# Mutating a nanobody against a DUF1488 protein

The starting design is a 115-residue nanobody (VHH) modelled against a DUF1488 domain-containing protein from an unclassified Nitratireductor.

Target sequence: MMVLDFPNKARSYDRNRRCVRFLGYDGLFEVSFFVQANALVSTENGINEGELLQVFDGARGTVYDAARKVYARGRQAAYLVTAKDF

Starting nanobody: QVQLQESGGGLVQAGGSLRLSCAVSGISLSKLIMYWYRQAPGKQRELVAIIFSNGNTVYADSAKGRFTISRDNTKNTVYLQMDNLKPEDTAVYYCNAKDRSPVYWGQGTQVTVSS

Backbone model:
Amino acid sequence: MMVLDFPNKARSYDRNRRCVRFLGYDGLFEVSFFVQANALVSTENGINEGELLQVFDGARGTVYDAARKVYARGRQAAYLVTAKDF
Amino acid sequence: QVQLQESGGGLVQAGGSLRLSCAVSGISLSKLIMYWYRQAPGKQRELVAIIFSNGNTVYADSAKGRFTISRDNTKNTVYLQMDNLKPEDTAVYYCNAKDRSPVYWGQGTQVTVSS
Repeated sequence: MMVLDFPNKARSYDRNRRCVRFLGYDGLFEVSFFVQANALVSTENGINEGELLQVFDGARGTVYDAARKVYARGRQAAYLVTAKDF
Repeated sequence: QVQLQESGGGLVQAGGSLRLSCAVSGISLSKLIMYWYRQAPGKQRELVAIIFSNGNTVYADSAKGRFTISRDNTKNTVYLQMDNLKPEDTAVYYCNAKDRSPVYWGQGTQVTVSS
């Protein structure tokens, strides 16, 4: 059974998508993930990038579990994690 | 209609404790992501704590080790236990809920910590 894993801890805020980009690995295959900023923090007053990335770093286990569920729905070029996925 | 109602704020001496409550009506708490935010006079609203629908929690650095977010799905209520309070914790505290696109806010409860 292949296991989606997240050994590369790199992440960045993608302003155009309003998402945090992060990477997973299905064996040797690199998989691109995005999690919506508004799934992690309130965004009504704009996005505090520092706060957002701090929350992502604290929530990595939770985000990765959601990412595994999204990934299981079928192959895509990139995967979007939203609030409903948690 | 979804409503969030905070309670439990008040005046407390530094080093003291308070427990805030956020009663949720109109929607089941069990599938929501719940947040506590706070806003001190003249400052931007800042995150304090998150509890995800699966029970996992995240805290802002200012809250780690002193504050605990929890939920009771049978009472449809989220709590913020605040221990070892400092004057810097003085703010209006808001609960916030996210159900996909809709975002719900409470009216806020004042916490004042005297030195």

Residues are numbered sequentially along each chain, without an antibody numbering scheme. All structures and changes in binding described here are computed, and none is measured.

The nanobody uses its framework as well as its three CDR loops. CDR2 lies against a target helix bearing Val55, Ala59 and Thr62, while CDR1 meets target Leu40 and Phe86. CDR3 reaches target Asn38, Ala83 and Lys84, and framework Tyr37 and Trp105 hold the target loop around Ser42.

Each trial mutates the best design so far, called the reference, and is compared with it.

## Trial 1: N54L and K98N

Binder Asn54 in CDR2 only grazes target Thr62. Lys98 in CDR3 hydrogen-bonds to the backbone of target Asn38 and rests against Asn38 and Ala83.

The pair is predicted to weaken binding and is dropped. No reliable pose emerges. Asparagine may be too short to replace lysine, though the leucine could also be responsible.

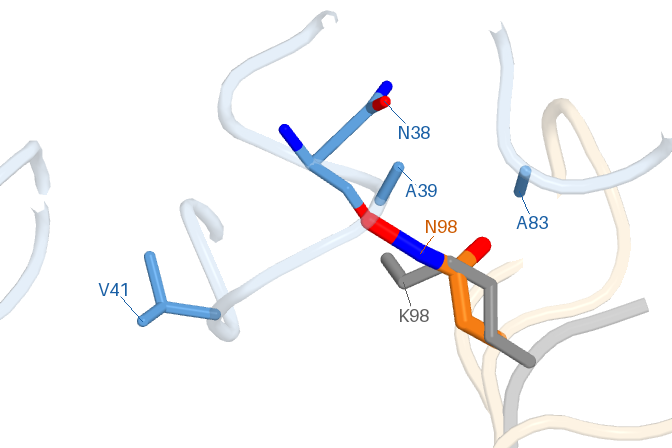
K98N beside target Asn38 and Ala83, with the old side chain gray, the new one orange and target residues blue. These views use one predicted model apiece and draw its polar contacts as dashes; the description keeps to bonds found in a majority of the models.

## Trial 2: I50M and R100Q

Binder Ile50 in CDR2 sits against target Val55, and Arg100 in CDR3 lies along target Lys84.

Predicted binding is about the same, so the reference stays. Both replacements keep their partners, and binder Asn96 gains a hydrogen bond to target Ser42. Flexible, nonpolar methionine seems an adequate substitute for isoleucine.

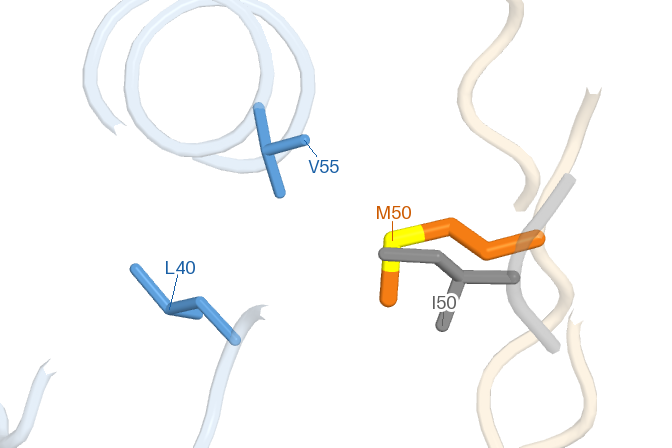
I50M with target Leu40 and Val55.

## Trial 3: V58F and K98D

Binder Val58 in CDR2 fits against target Val55, Gly58 and Ala59. Lys98, which bonds to the target's Asn38 backbone, becomes aspartate.

This variant is predicted to bind far more weakly and is rejected. Its placement is uncertain. Phenylalanine may be too bulky so close to the helix, and aspartate cannot donate lysine's hydrogen bond.

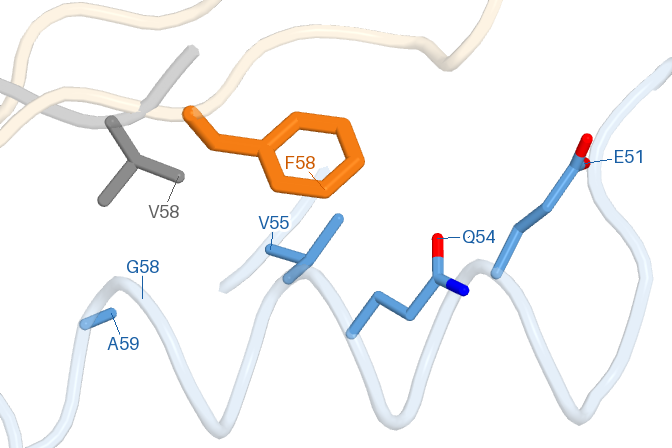
V58F with target Val55, Gly58 and Ala59.

## Trial 4: Y35F and N56L

Binder Tyr35 in CDR1 leans on target Leu40, while Asn56 in CDR2 hydrogen-bonds to target Thr62.

A large loss of binding is predicted, and the reference stands. The variant has no dependable pose. Each mutation removes a polar group, so the tyrosine hydroxyl, the asparagine amide or both may matter.

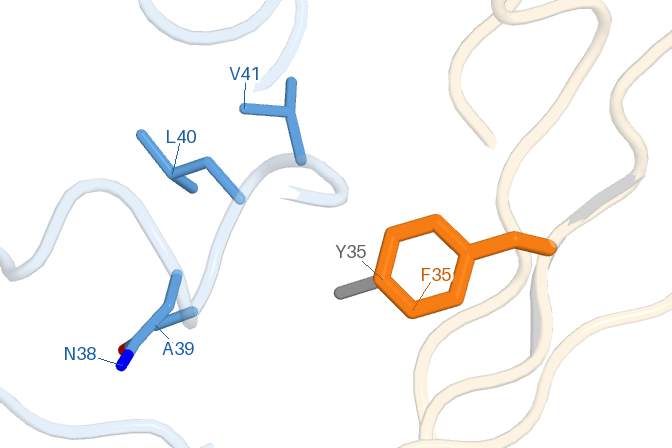
Y35F near target Leu40 and Val41, with the variant laid onto the earlier design's pose.

## Trial 5: R100K

Binder Arg100, lying along target Lys84, becomes lysine.

The swap leaves predicted binding essentially unchanged and is not kept. The new lysine only brushes target Ala83 and Lys84, suggesting that arginine's closer contact contributes little.

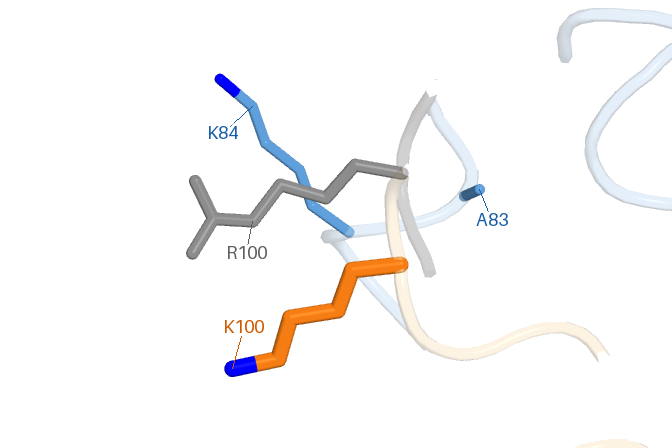
R100K with target Ala83 and Lys84.

## Trial 6: I50Y

Binder Ile50, in contact with target Val55, becomes tyrosine.

This single mutation is predicted to weaken binding sharply and is discarded. The model cannot place the variant with confidence. Since methionine was tolerated, the site probably suits an aliphatic chain but cannot accommodate a rigid ring with a polar tip.

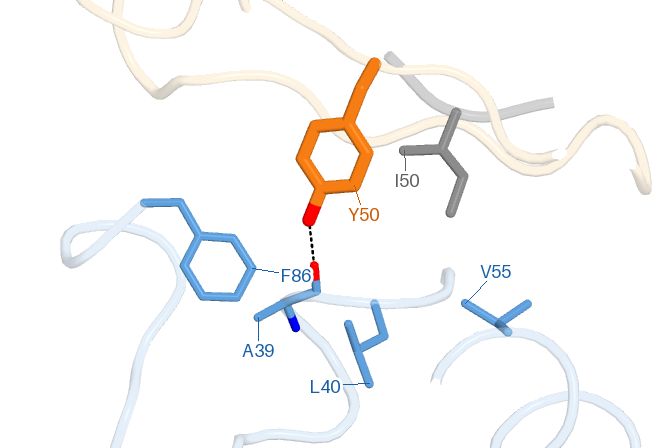
I50Y with target Leu40, Val55 and Phe86.

## Trial 7: I33Y and F52G

Binder Ile33 in CDR1 touches target Phe86. Phe52 in CDR2 covers that same residue along with target Ala59 and Thr62.

The variant is predicted to bind much more weakly, so neither mutation stays. No convincing pose is found. Glycine removes a broad hydrophobic surface, which the larger residue at 33 apparently cannot replace and may disturb further.

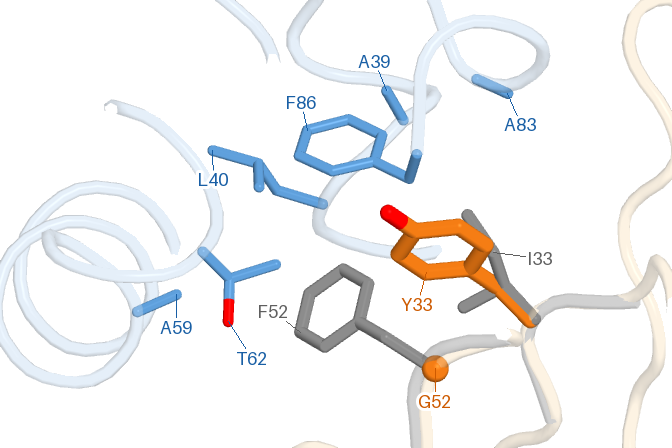
I33Y and F52G near target Ala59, Thr62 and Phe86, with the variant laid onto the earlier design's pose.

## Trial 8: R100G

Binder Arg100 loses the entire side chain that lies along target Lys84.

The mutation is predicted to strengthen binding, and the variant becomes the reference. Gly100 makes only glancing contact with target Ala83 and Lys84, so new contacts do not explain the gain. Removing a positive charge near lysine may help, but neutral glutamine brought no gain alongside I50M. Glycine's small size or backbone freedom may therefore matter too.

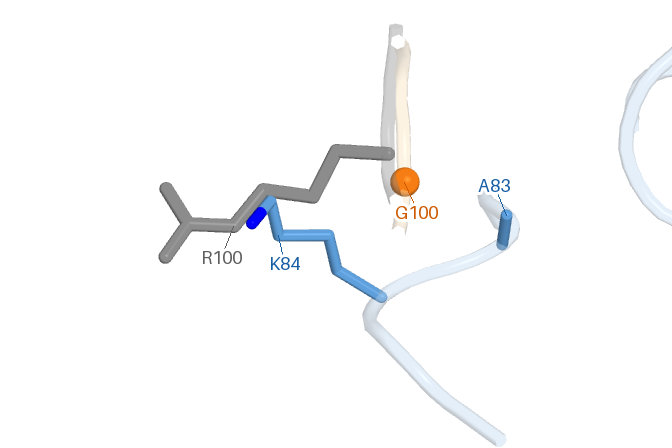
R100G with target Ala83 and Lys84.

## Trial 9: F52W and T57I

Binder Phe52 covers target Ala59, Thr62 and Phe86. Thr57, also in CDR2, has no persistent target contact.

Binding is predicted to stay about level, and the reference is retained. Trp52 keeps those partners and adds target Leu40 and Val55, but binder Ile33 loses target Phe86. Ile57 stays clear of the target. The larger ring may simply redistribute the hydrophobic contact.

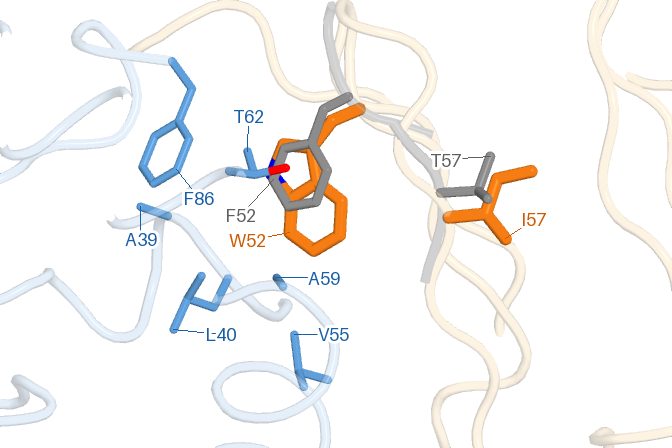
F52W and T57I with target Leu40, Val55, Ala59, Thr62 and Phe86.

## Trial 10: D99K

Binder Asp99 in CDR3, which has no lasting contact with the target, becomes lysine.

The charge reversal makes no appreciable difference to predicted binding and is set aside. Lys99 also finds no partner, which probably explains the tolerance.

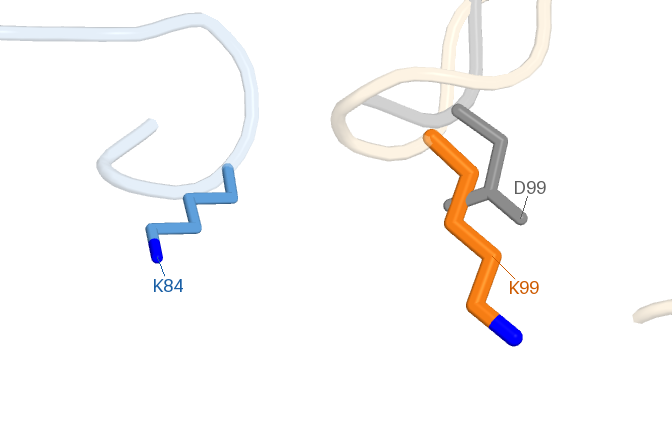
D99K near target Lys84.

## Trial 11: F52D and K98G

Binder Phe52 spans target Ala59, Thr62 and Phe86, and Lys98 bonds to the backbone of target Asn38.

Together the mutations are predicted to weaken binding greatly, and both are dropped. The pose is unresolved. A charge on a largely nonpolar patch and a lost hydrogen bond are both plausible causes.

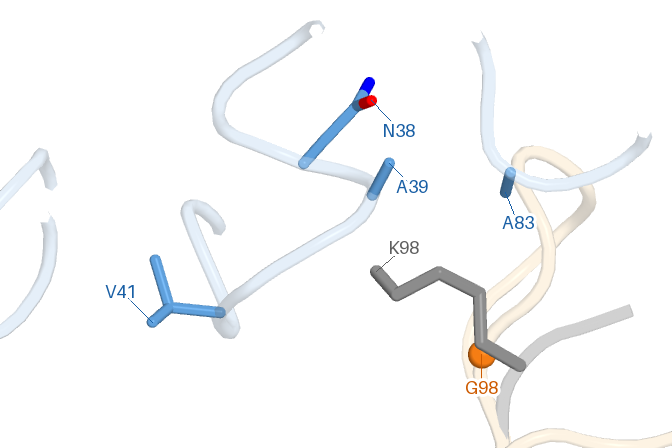
K98G near target Asn38 and Ala83, with the variant laid onto the earlier design's pose.

## Trial 12: T57I and S101D

Neither binder Thr57 in CDR2 nor Ser101 in CDR3 touches the target consistently.

This variant is predicted to bind more tightly, and both mutations enter the reference. Asp101 rests against target Lys84 and forms a salt bridge with it, while Ile57 remains out of contact. The charge pair is the likelier explanation, although S101D is not tested alone.

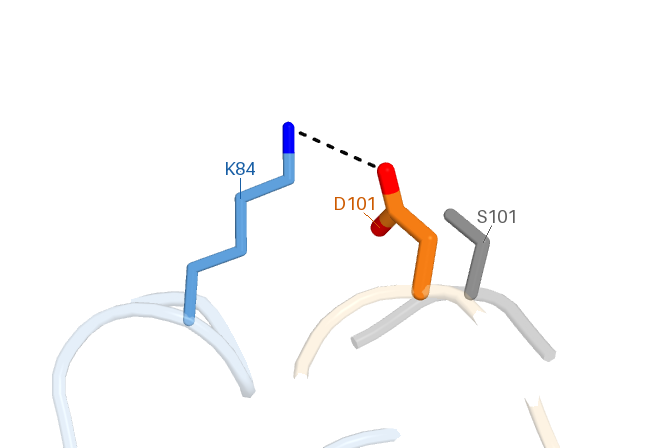
S101D with target Lys84.

## Trial 13: Y35W and F52Y

Binder Tyr35 rests on target Leu40, and Phe52 on target Ala59, Thr62 and Phe86. Both become larger aromatics.

The pair is predicted to weaken binding severely and is rejected. Trp35 hydrogen-bonds to the target's Leu40 backbone and spreads onto Val41 and Ser42, but Tyr52 keeps only target Phe86. Despite some gains elsewhere, binder Lys98 loses its backbone bond and Asp101 its salt bridge. The added bulk may shift the nanobody away from these anchors.

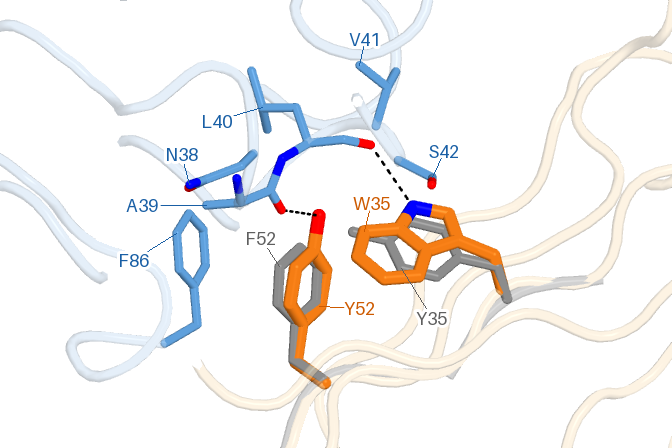
F52Y and Y35W near target Leu40, Ser42 and Phe86, with the old binder laid onto the new pose.

## Trial 14: Y35I, N54T and N56H

Binder Tyr35 contacts target Leu40. In the current reference, both Asn54 and Asn56 hydrogen-bond to target Thr62.

Much weaker binding is predicted, so the reference holds. With no trustworthy pose, the cause is unclear. Losing the tyrosine or disturbing the bonds around target Thr62 could each contribute.

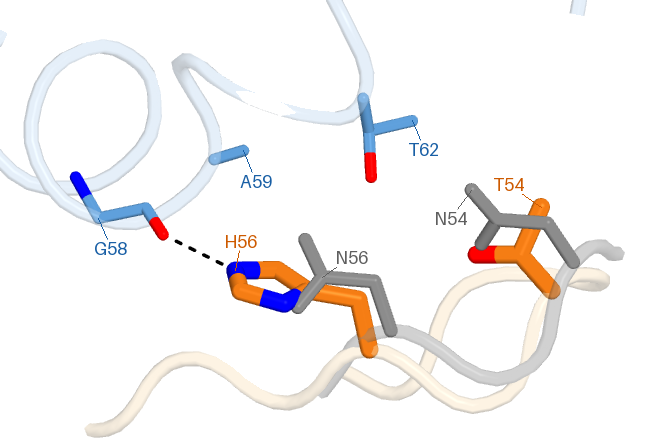
N56H and N54T with target Gly58, Ala59 and Thr62.

## Trial 15: S53V and D99K

Binder Ser53 in CDR2 just reaches target Phe86, and Asp99 has no regular partner.

The combination is predicted to strengthen binding and becomes the reference. Neither new side chain makes a lasting contact, so the contacts offer no explanation. D99K alone changed little earlier, which hints at Val53, but that test preceded the arrival of Asp101 nearby.

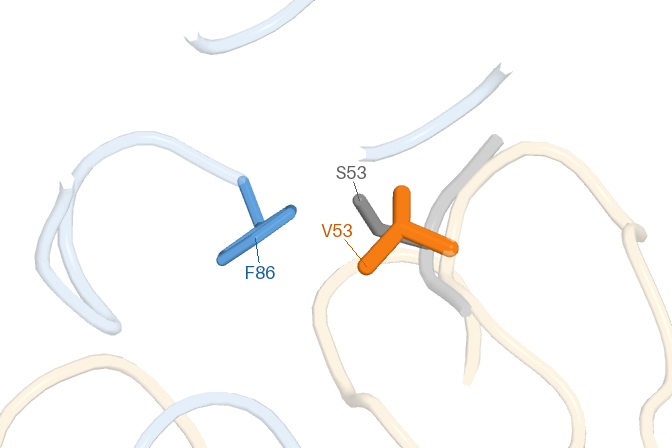
S53V near target Phe86.

## Trial 16: Y35N and G100D

Binder Tyr35 now both touches target Leu40 and hydrogen-bonds to its backbone. Gly100 skims target Ala83 and Lys84.

The variant is predicted to bind more weakly and is not kept. Asn35 loses contact, probably because it is too short. Asp100 meets target Lys84, but Asp101 loses its salt bridge, so the adjacent acids may compete. Added contacts from binder Lys98 apparently do not compensate.

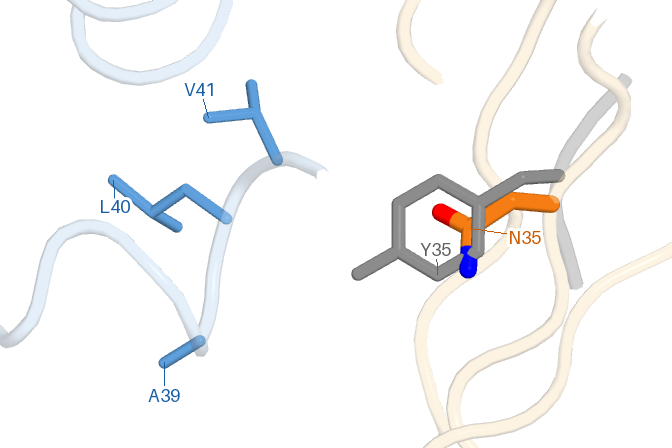
Y35N with target Ala39, Leu40 and Val41.

## Trial 17: N56E, P102D and V103I

Binder Asn56 hydrogen-bonds to target Thr62 and the Gly58 backbone. In CDR3, Pro102 has no steady partner and Val103 grazes target Glu44.

Tighter binding is predicted, and all three mutations are carried forward. Glu56 lies against target Ala59 and Gly61, hydrogen-bonding to the Gly61 and Thr62 backbones and the Thr62 side chain. Asp102 stays out of contact, and Ile103 brushes target Ser42.

Elsewhere, binder Tyr35, Tyr37 and Asn96 gain contacts along target Val41 to Thr43, while Leu47, Val58 and Trp105 lose some. Glutamate's reach to backbone NH groups is a plausible cause of the gain, though it is not isolated.

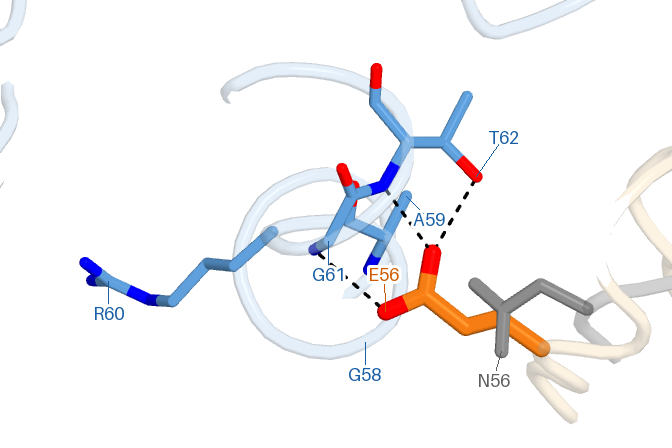
N56E with target Ala59, Gly61 and Thr62.

## Trial 18: K98S

Binder Lys98 hydrogen-bonds to the backbone of target Asn38 and touches Ala39.

Serine here is predicted to weaken binding and is rejected. It makes no sustained contact, and the recent gains along target Val41 to Thr43 disappear, although binder Trp105 picks up target Glu44. Lysine's long reach and donor tip probably matter, consistent with the earlier variants carrying asparagine, aspartate or glycine.

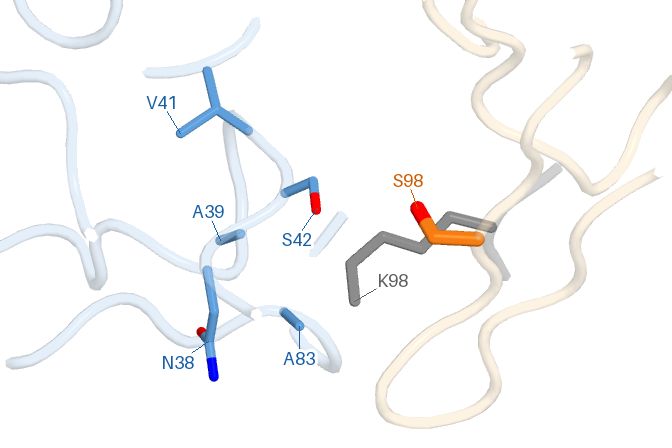
K98S with target Asn38, Ala39 and Ser42.

## Trial 19: F52W, E56D and D101Y

Binder Phe52 touches target Ala59 and Thr62, Glu56 bonds to target Gly61 and Thr62, and Asp101 pairs with target Lys84.

The three together are predicted to weaken binding, leaving the reference unchanged. Trp52 adds target Leu40 and Phe86, but the shorter Asp56 retains only its bond to the Thr62 side chain. Tyr101 touches target Ala83 and Lys84 without a salt bridge. Since tryptophan was tolerated earlier, the lost polar interactions are the likelier cause.

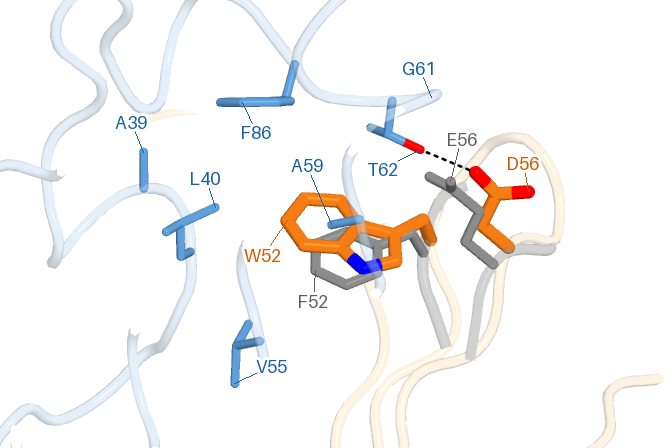
F52W and E56D with target Leu40, Ala59, Gly61, Thr62 and Phe86.

## The final design

The best design comes from trial 17 and carries S53V, N56E, T57I, D99K, R100G, S101D, P102D and V103I. It is predicted to bind far more tightly than the starting nanobody, and its interface is modelled with confidence.

Final nanobody: QVQLQESGGGLVQAGGSLRLSCAVSGISLSKLIMYWYRQAPGKQRELVAIIFVNGEIVYADSAKGRFTISRDNTKNTVYLQMDNLKPEDTAVYYCNAKKGDDIYWGQGTQVTVSS

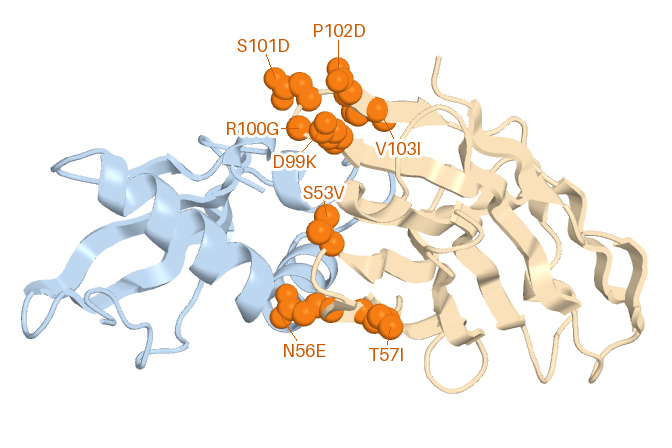
The whole final complex, with the target pale blue, the binder pale orange and side chains that differ from the start as orange spheres.

## What this target wants from a binder

Against the target helix at Val55 to Thr62, the predictions favor an aliphatic residue at binder position 50, a compact valine at 58 and a hydrophobic ring at 52, either phenylalanine or tryptophan. Beside them, they favor hydrogen bonds to target Thr62 from Asn54 and from a glutamate at 56 that also reaches the backbone.

Along target Asn38 to Thr43, the predictions favor keeping binder Tyr35, Tyr37 and Lys98, all of which bond to the target backbone, with Asn96 bonding to target Ser42. Near target Lys84, they favor glycine at binder position 100 and a single salt-bridging aspartate at 101.

The clearest things to avoid are tyrosine at binder position 50 and shortening Lys98. Replacing Tyr35, putting a small or polar residue at 52, enlarging Val58 and adding an acid at 100 also accompany weaker predicted binding, though only in combination with other mutations. Overall, the predictions favor a close hydrophobic fit bordered by polar side chains long enough to reach their partners.